The target was Skt5p from Rhizophagus irregularis.

Target sequence: MCNLGNCYRNGISVKKDYNKAFKLFKQSAEGGYSGGIMMLGYCYNNGIGTKIDKQKAFELYQNAANLGDNVAQNNLALMYEKGDGIAKDIDKAIYWYEKSAKQGYELAKNNLSNLQKKINNL

Starting minibinder sequence: MKKLTKEEFKDKIDEVVNDNDLSYSEKTNKAQELVSQFGEDDKDDIIQAIIYARGDLVELEMQ

Computed backbone of the complex, before any changes:
């Protein structure tokens, strides 16, 4: 049986895989698992098995970030930095990047550094 | 910086997921590192890699 990852290698429809991914992550999120909540937010942010809904993505990332998920913290910071689906808020972007970076997420460390360079160059 | 092909990425994720010496937390951290090393720039390829890395781990979390 094809698992989610193997489907893109075996020529199975990408849309079918996205619907299965959405269903899995929704089930996990309904169980209160922070990884599932973060991934469901990722699905709404990118239209994976669902229509893009940036406000829903924000709410899910905020929930997962408050539960300590470092990827969600980074993704929430990105939404604040860019004003993506919510009002841009650089102070909140820095706050959430710092939380994620303190947990050792290298992408968050890089994003924080880049944002601070942009601020210093203004 | 070292970048992983699709084949290398998938093989390394499979090793992490199936490593009985790793805790769930260790698996998720290693999977995140591997996603950061993925070398494809196409958006659909990146999305599929993230789904691949996280799908099996989310299922494990629910067990």
């Amino acid at each position: 049986m094809c698992n989610l990852g193997n489907c893109y290698r075996n020529g199975i429809s990408v849309k079918k895989d996205y619907n299965k991914a959405f269903k899995l992550f929704k089930q996990s999120a309904e169980g209160g698992y922070s990884g599932g909540i973060m991934m469901l937010g990722y699905c709404y942010n990118n239209g994976i098995g669902t229509k893009i809904d940036k406000q829903k993505a924000f709410e899910l990332y905020q929930n997962a970030a408050n539960l300590g998920d470092n990827v969600a913290q980074n993704n929430l910071a990105l939404m604040y930095e860019k004003g993506d689906g919510i009002a841009k808020d650089i102070d909140k972007a820095i706050y959430w990047y710092e939380k994620s970076a303190k947990q050792g997420y290298e992408l968050a460390k890089n994003n924080l550094s880049n944002l601070q360079k942009k601020i210093n160059n203004l | 910086m070292k970048k992983l092909t699709k084949e290398e990425f998938k093989d390394k994720i499979d090793e992490v997921v199936n490593d009985n010496d790793l805790s769930y937390s260790e698996k998720t951290n290693k999977a995140q590192e591997l996603v950061s090393q993925f070398g494809e720039d196409d958006k659909d390829d990146i999305i599929q890699a993230i789904i691949y890395a996280r799908g099996d781990l989310v299922e494990l979390e629910m067990q």

All structures and binding outcomes reported here were predicted computationally, and none was measured in an experiment.

The first variant, Q32L/I50V/E61S, altered three binder residues: Gln32 in helix 2, which lay against target Val71, and Ile50 and Glu61 in helix 3, which met target Met39 and Tyr42 and target Tyr33, respectively. It ranked far lower than the starting design, which remained the baseline. The binder could no longer be placed reliably on the target. Shortening two contacting side chains may have removed too much packing, although no single replacement could be blamed.

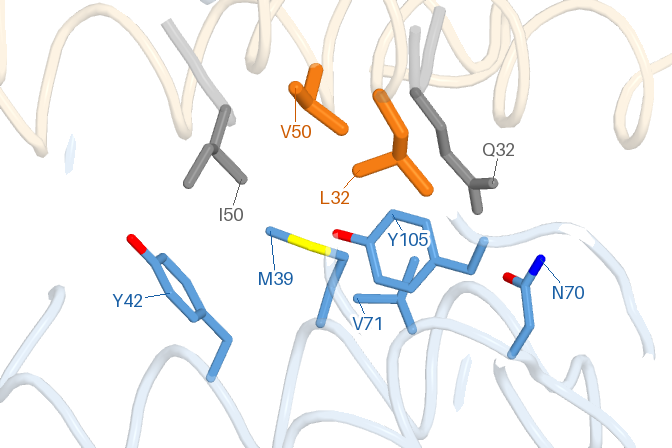
Q32L and I50V overlaid on the earlier pose near target Met39, Tyr42 and Val71, with old side chains in gray, new ones in orange and target residues in blue. Only one of the repeated predictions is pictured each time, with dashes for its possible hydrogen bonds; the description keeps to bonds found in a majority of the models.

Q48M/V58I/M62K lay entirely in helix 3, where Gln48 had touched target Tyr8, Val58 target Leu24 and Phe25, and Met62 target Gln27, Ser28 and Tyr33. This variant came out behind in the prediction. In a shifted pose, Met48 met target Tyr18, Ile58 met target Phe25, Gly35 and Met39, and Lys62 retained target Ser28 and Tyr33. Binder Asp44 gained a hydrogen bond to target Tyr18, but the loss of packing on target Leu24 and Gln27 may have outweighed the gains.

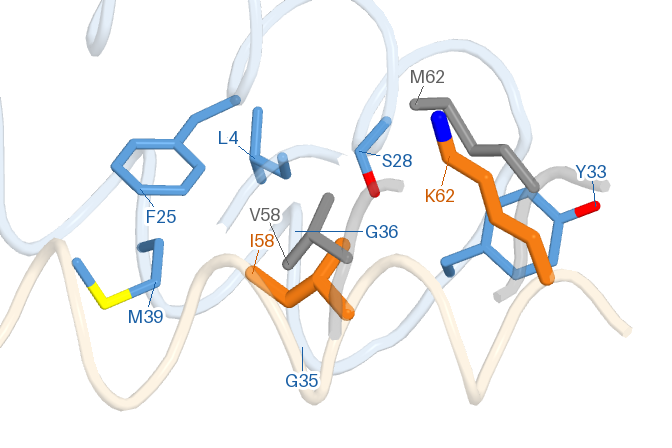
V58I and M62K with target Phe25, Ser28, Tyr33 and Met39.

In I51T/D56Y, one helix 3 replacement removed Ile51, which sat among target Leu4, Tyr18, Ala21 and Ile48, while the other removed Asp56, which had no persistent target partner. The variant ranked far worse and yielded no dependable binding geometry. Threonine is smaller than isoleucine and carries a hydroxyl, so it probably suited this hydrophobic patch poorly, though an effect of Tyr56 could not be excluded.

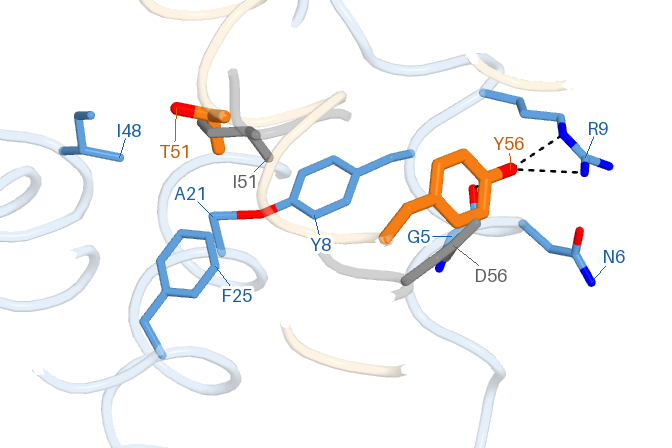
I51T and D56Y with target Tyr8, Ala21, Phe25 and Ile48.

Q32I/I51T/E61D combined the same replacement of Ile51 with changes to Gln32, beside target Val71, and Glu61, beside target Tyr33. It finished far behind the baseline, and its position on the target was uncertain. A second large loss involving Thr51 strengthened the inference that this binder site needed a nonpolar side chain.

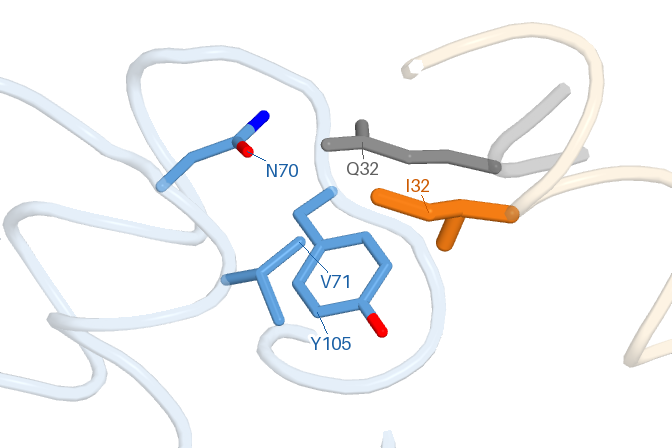
Q32I overlaid on the earlier pose near target Asn70, Val71 and Tyr105.

K6H/V58M replaced Lys6 in helix 1, which only grazed target Arg9, and Val58, which rested on target Leu24 and Phe25. The pair ranked far lower. No reliable complex emerged to show why, but the long methionine may have fitted badly where a compact valine had allowed helix 3 to approach the target closely.

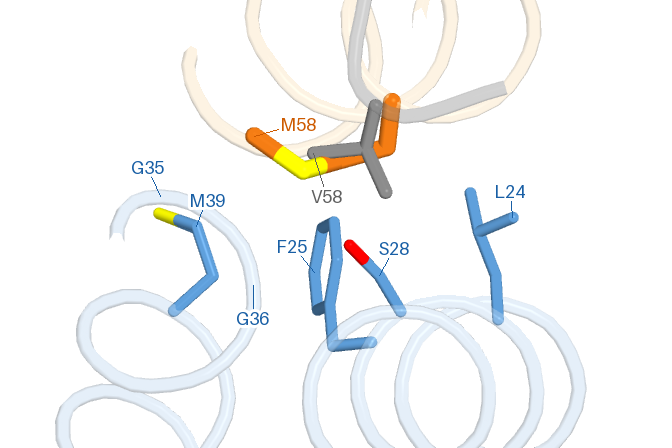
V58M with target Leu24, Phe25, Ser28 and Met39.

I51V/E61S shortened both Ile51, in the patch around target Tyr18 and Ile48, and Glu61, next to target Tyr33. The result ranked worse than the baseline. Val51 reached only target Ile48, and Ser61 scarcely met target Tyr33. New contacts from binder Gln48 to target Val14 and from binder Tyr52 to target Leu4 apparently did not compensate, suggesting that size mattered at position 51 as well as hydrophobicity.

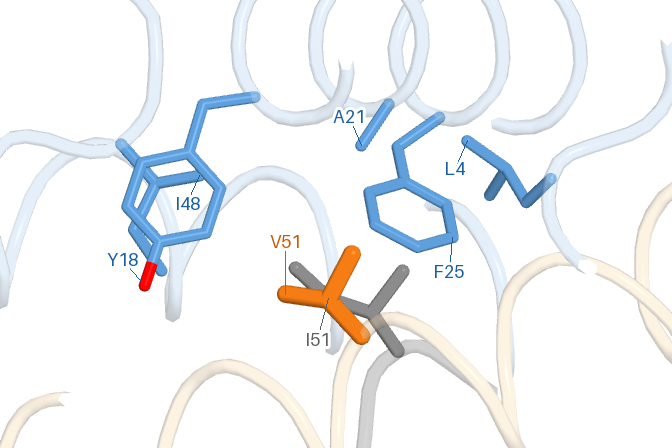
I51V with target Leu4, Tyr18, Ala21 and Ile48.

I47H/R54Y/G55I changed the middle of helix 3. Ile47 had contacted target Tyr18, Tyr42 and Ile48, Arg54 had lain on target Met39, and Gly55 had been just within reach of target Leu24 and Phe25. The variant ranked higher and became the baseline. His47 formed a hydrogen bond to target Tyr42 and packed against target Asn46 and Ile48, Tyr54 covered target Phe25, Met38 and Met39, and Ile55 reached target Leu24.

The pose also shifted, adding hydrogen bonds from binder Thr28 and Asn29 to target Asn70 and from binder Asp44 to target Tyr18, while contacts with target Ala21 and Gln27 were lost. Fuller coverage of the nonpolar surface, with polar pairing at its edge, probably explained the gain, which belonged to the three replacements jointly.

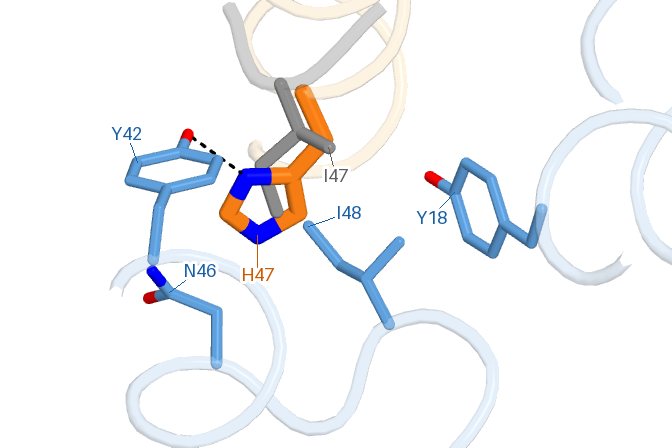
I47H with target Tyr18, Tyr42, Asn46 and Ile48.

I55L/E61Y replaced Ile55, on target Leu24, and Glu61, which in this baseline touched target Tyr33 and was hydrogen-bonded to the target Ser34 side chain and the backbone of Ser34 and Gly35. It came out far behind. Leu55 spread across target Leu4, Tyr8, Leu24 and Phe25, but Tyr61 kept only target Tyr33, and binder Thr28 lost its bond to target Asn70. The wider nonpolar contact seemed unable to make up for the missing hydrogen bonds.

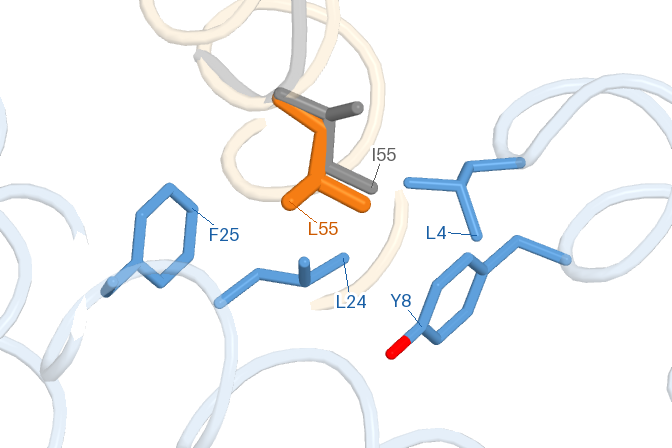
I55L with target Leu4, Tyr8, Leu24 and Phe25.

Y54S/E59A put small residues in place of Tyr54, on target Phe25, Met38 and Met39, and Glu59, on target Leu24. This design ranked lower. Ser54 stayed near target Phe25 and Met39 but lost Met38, Ala59 made no lasting contact, and the bond from binder Thr28 to target Asn70 disappeared. Aromatic rings pack well against methionine and phenylalanine, so removing the tyrosine ring was a plausible cause.

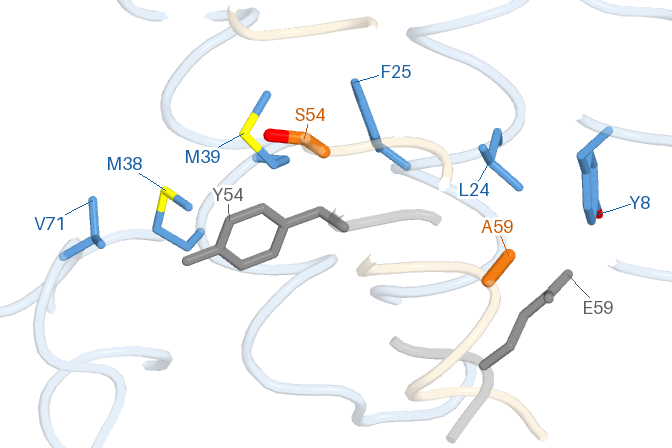
Y54S and E59A with target Leu24, Phe25, Met38 and Met39.

Y24I/H47S/E61L involved Tyr24 in helix 2, in marginal contact with target Gly35 and Asp69, together with His47, bonded to target Tyr42, and Glu61, bonded to target Ser34 and Gly35. The variant ranked far worse and could not be positioned with confidence. A leucine side chain cannot form hydrogen bonds and serine has little reach, so polar anchors at both ends of helix 3 may have been lost together.

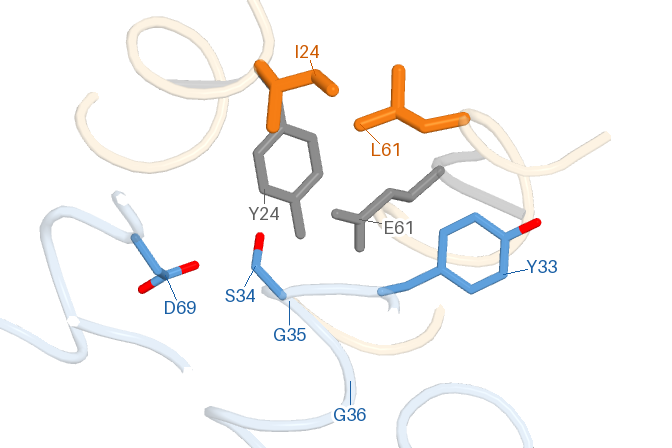
E61L and Y24I overlaid on the earlier pose near target Tyr33, Ser34, Gly35 and Asp69.

In K6Y/D42Q/Y54V, neither Lys6 nor the loop residue Asp42 had a regular target partner, whereas Tyr54 covered target Phe25, Met38 and Met39. The prediction put it far behind, with no well-defined complex. This was consistent with a need for a large side chain at binder position 54. Valine also favors helices only weakly, and the other replacements may have contributed.

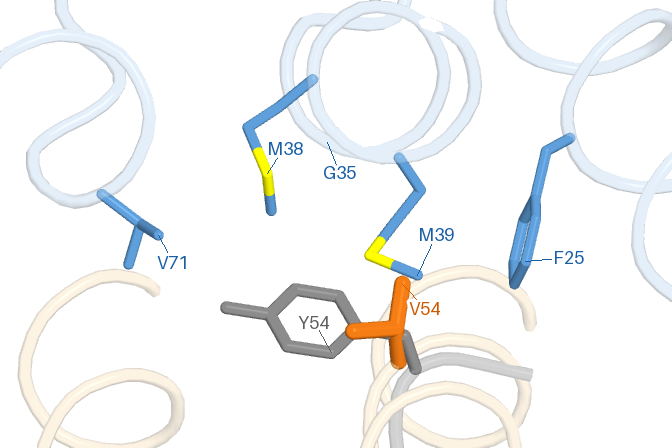
Y54V overlaid on the earlier pose near target Phe25, Met38 and Met39.

V35I/D56K changed Val35 in helix 2 and Asp56 in helix 3, neither of which consistently touched the target. It ranked better and was carried forward as the baseline. The new side chains also stayed off the target, but the pose moved: binder Gln32 gained a hydrogen bond to target Asn70 as binder Thr28 lost its own, and binder Ile51 regained target Ala21. Direct contacts did not explain the gain, which may have come from altered packing or charge within the binder.

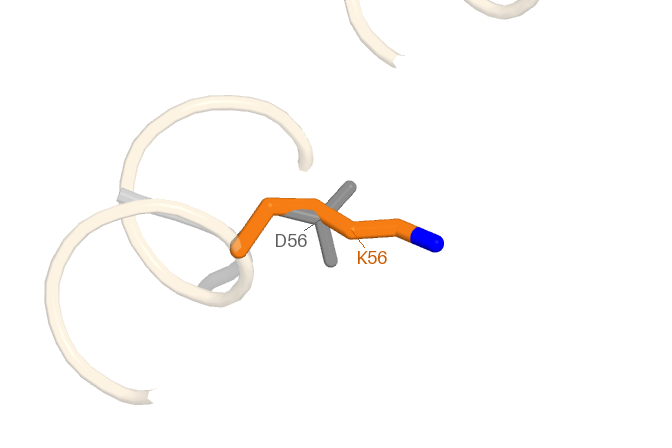
D56K, with no target residue close enough to be drawn.

I50P/M62F replaced Ile50, against target Met39 and Tyr42, and Met62, against target Ser28 and Tyr33. It ranked far lower than the new baseline. Pro50 kept only target Tyr42, and Phe62 moved to target Leu24. Although some contacts formed elsewhere, binder Asp44 and His47 both lost target Tyr18. Proline lacks the backbone hydrogen that a helix needs, so it probably distorted helix 3, and the bulky Phe62 may have added to the disruption.

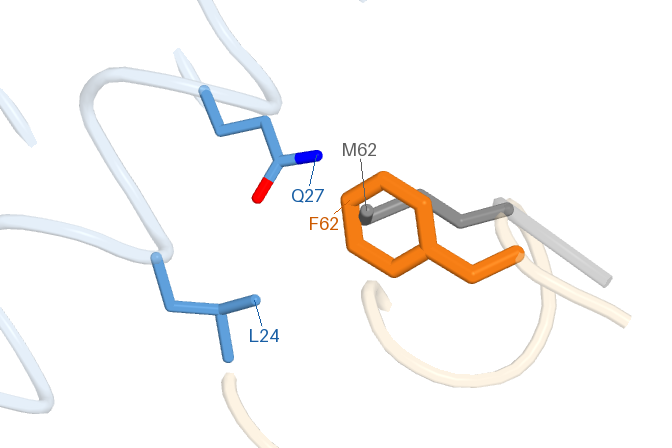
M62F near target Leu24 and Gln27, with the old binder overlaid on the new pose.

S25L/E61Q altered Ser25 in helix 2, which had no stable target contact, and Glu61, which by now only packed against target Tyr33. The variant came out ahead in the prediction and became the baseline. Leu25 reached target Gln103, while Gln61 kept target Tyr33 and formed hydrogen bonds to target Ser34 and the Gly35 backbone. Binder Asn29 gained a bond to the backbone of target Gln103, and binder Gln32 switched its bond from target Asn70 to Tyr105. Closer engagement of helix 2 and a neutral amide able to both donate and accept hydrogen bonds were each plausible contributors.

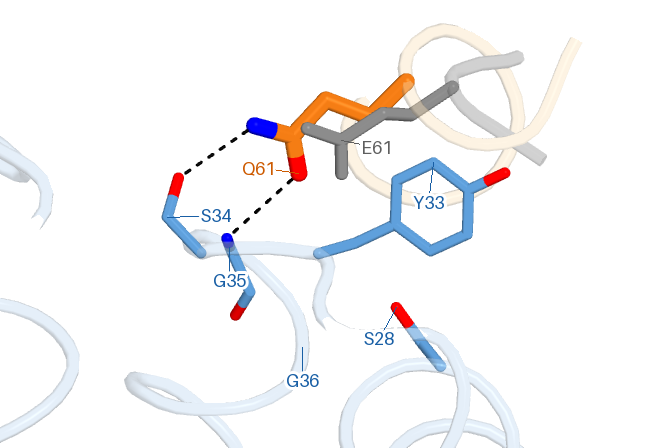
E61Q with target Tyr33, Ser34 and Gly35.

N18D/D19N exchanged an amide and an acid at binder Asn18, in helix 1, and Asp19, in the following loop, neither of which had a sustained target contact. It ranked about level with the baseline and was not carried forward. The new residues likewise stayed clear of the target, so moving the charge by one position probably mattered little.

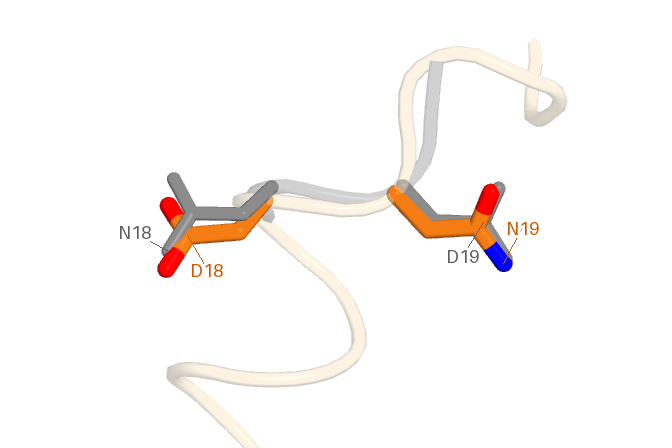
N18D and D19N, with no target residue close enough to be drawn.

N29P/E33W/E59L replaced Asn29, bonded to target Asn70 and the Gln103 backbone, along with Glu33 and Glu59, which only brushed target Glu106 and Leu24, respectively. The combination ranked worse. Leu59 packed against target Leu24, but Pro29 and Trp33 found no steady partners, and binder Gln32 lost its bond to target Tyr105. The likely costs were the missing hydrogen bonds and strain from a proline within helix 2.

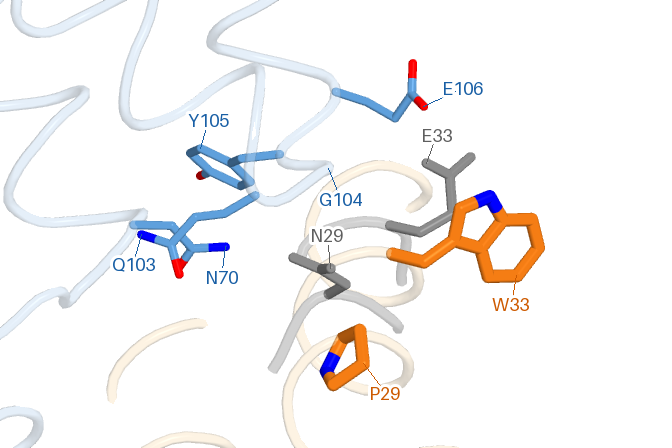
N29P and E33W with target Asn70, Gln103, Tyr105 and Glu106.

L25T/Q61S shortened Leu25, on target Gln103, and Gln61, which engaged target Tyr33, Ser34 and Gly35. It came out behind the baseline. Thr25 made only glancing contact with target Asn70 and Gln103, and Ser61 hardly reached target Tyr33 and formed neither hydrogen bond. Both side chains appeared too short to span the gap to the target.

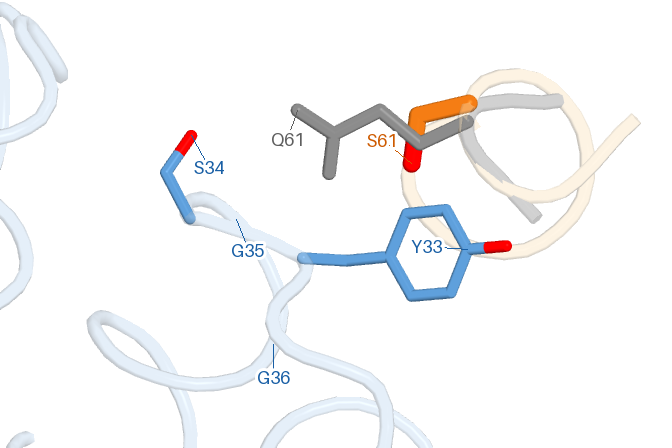
Q61S with target Tyr33, Ser34 and Gly35.

The best design overall carried S25L/V35I/I47H/R54Y/G55I/D56K/E61Q. It ranked far higher than the starting design, and its interface was predicted with confidence.

Final sequence: MKKLTKEEFKDKIDEVVNDNDLSYLEKTNKAQELISQFGEDDKDDIHQAIIYAYIKLVELQMQ

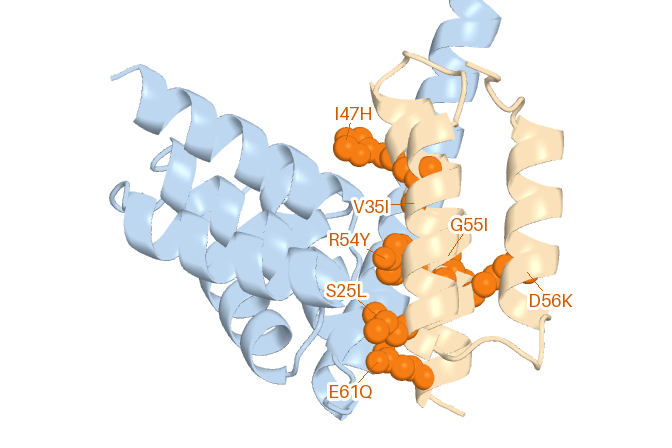
The final complex, with the target in pale blue, the binder in pale orange and side chains that differ from the start as orange spheres.

The predictions favored a binder whose helix 3 laid substantial nonpolar side chains across the target's helices. Binder Ile50 sat on target Met39 and Tyr42, Ile51 on target Tyr18, Ala21 and Ile48, and the aromatic Tyr54 on target Phe25, Met38 and Met39. Binder Ile55 and the compact Val58 flanked target Phe25, and the flexible Met62 lay on target Ser28 and Tyr33.

Around this core, the favored residues were polar and long enough to reach a partner: binder Asp44, His47 and Gln48 bonded to target Tyr18, Tyr42 and Asp17, respectively, and binder Gln61 to target Ser34 and Gly35. Helix 2 supplied a second patch, with the nonpolar Leu25 on target Gln103 and the amides of Asn29 and Gln32 bonded to target Asn70, Gln103 and Tyr105. Because every variant combined replacements, the preferences at individual positions remained inferences. Within that limit, the predictions disfavored smaller residues at binder positions 51 and 54, short or bulky hydrophobic residues at 61, larger residues at 58, and proline in either contacting helix.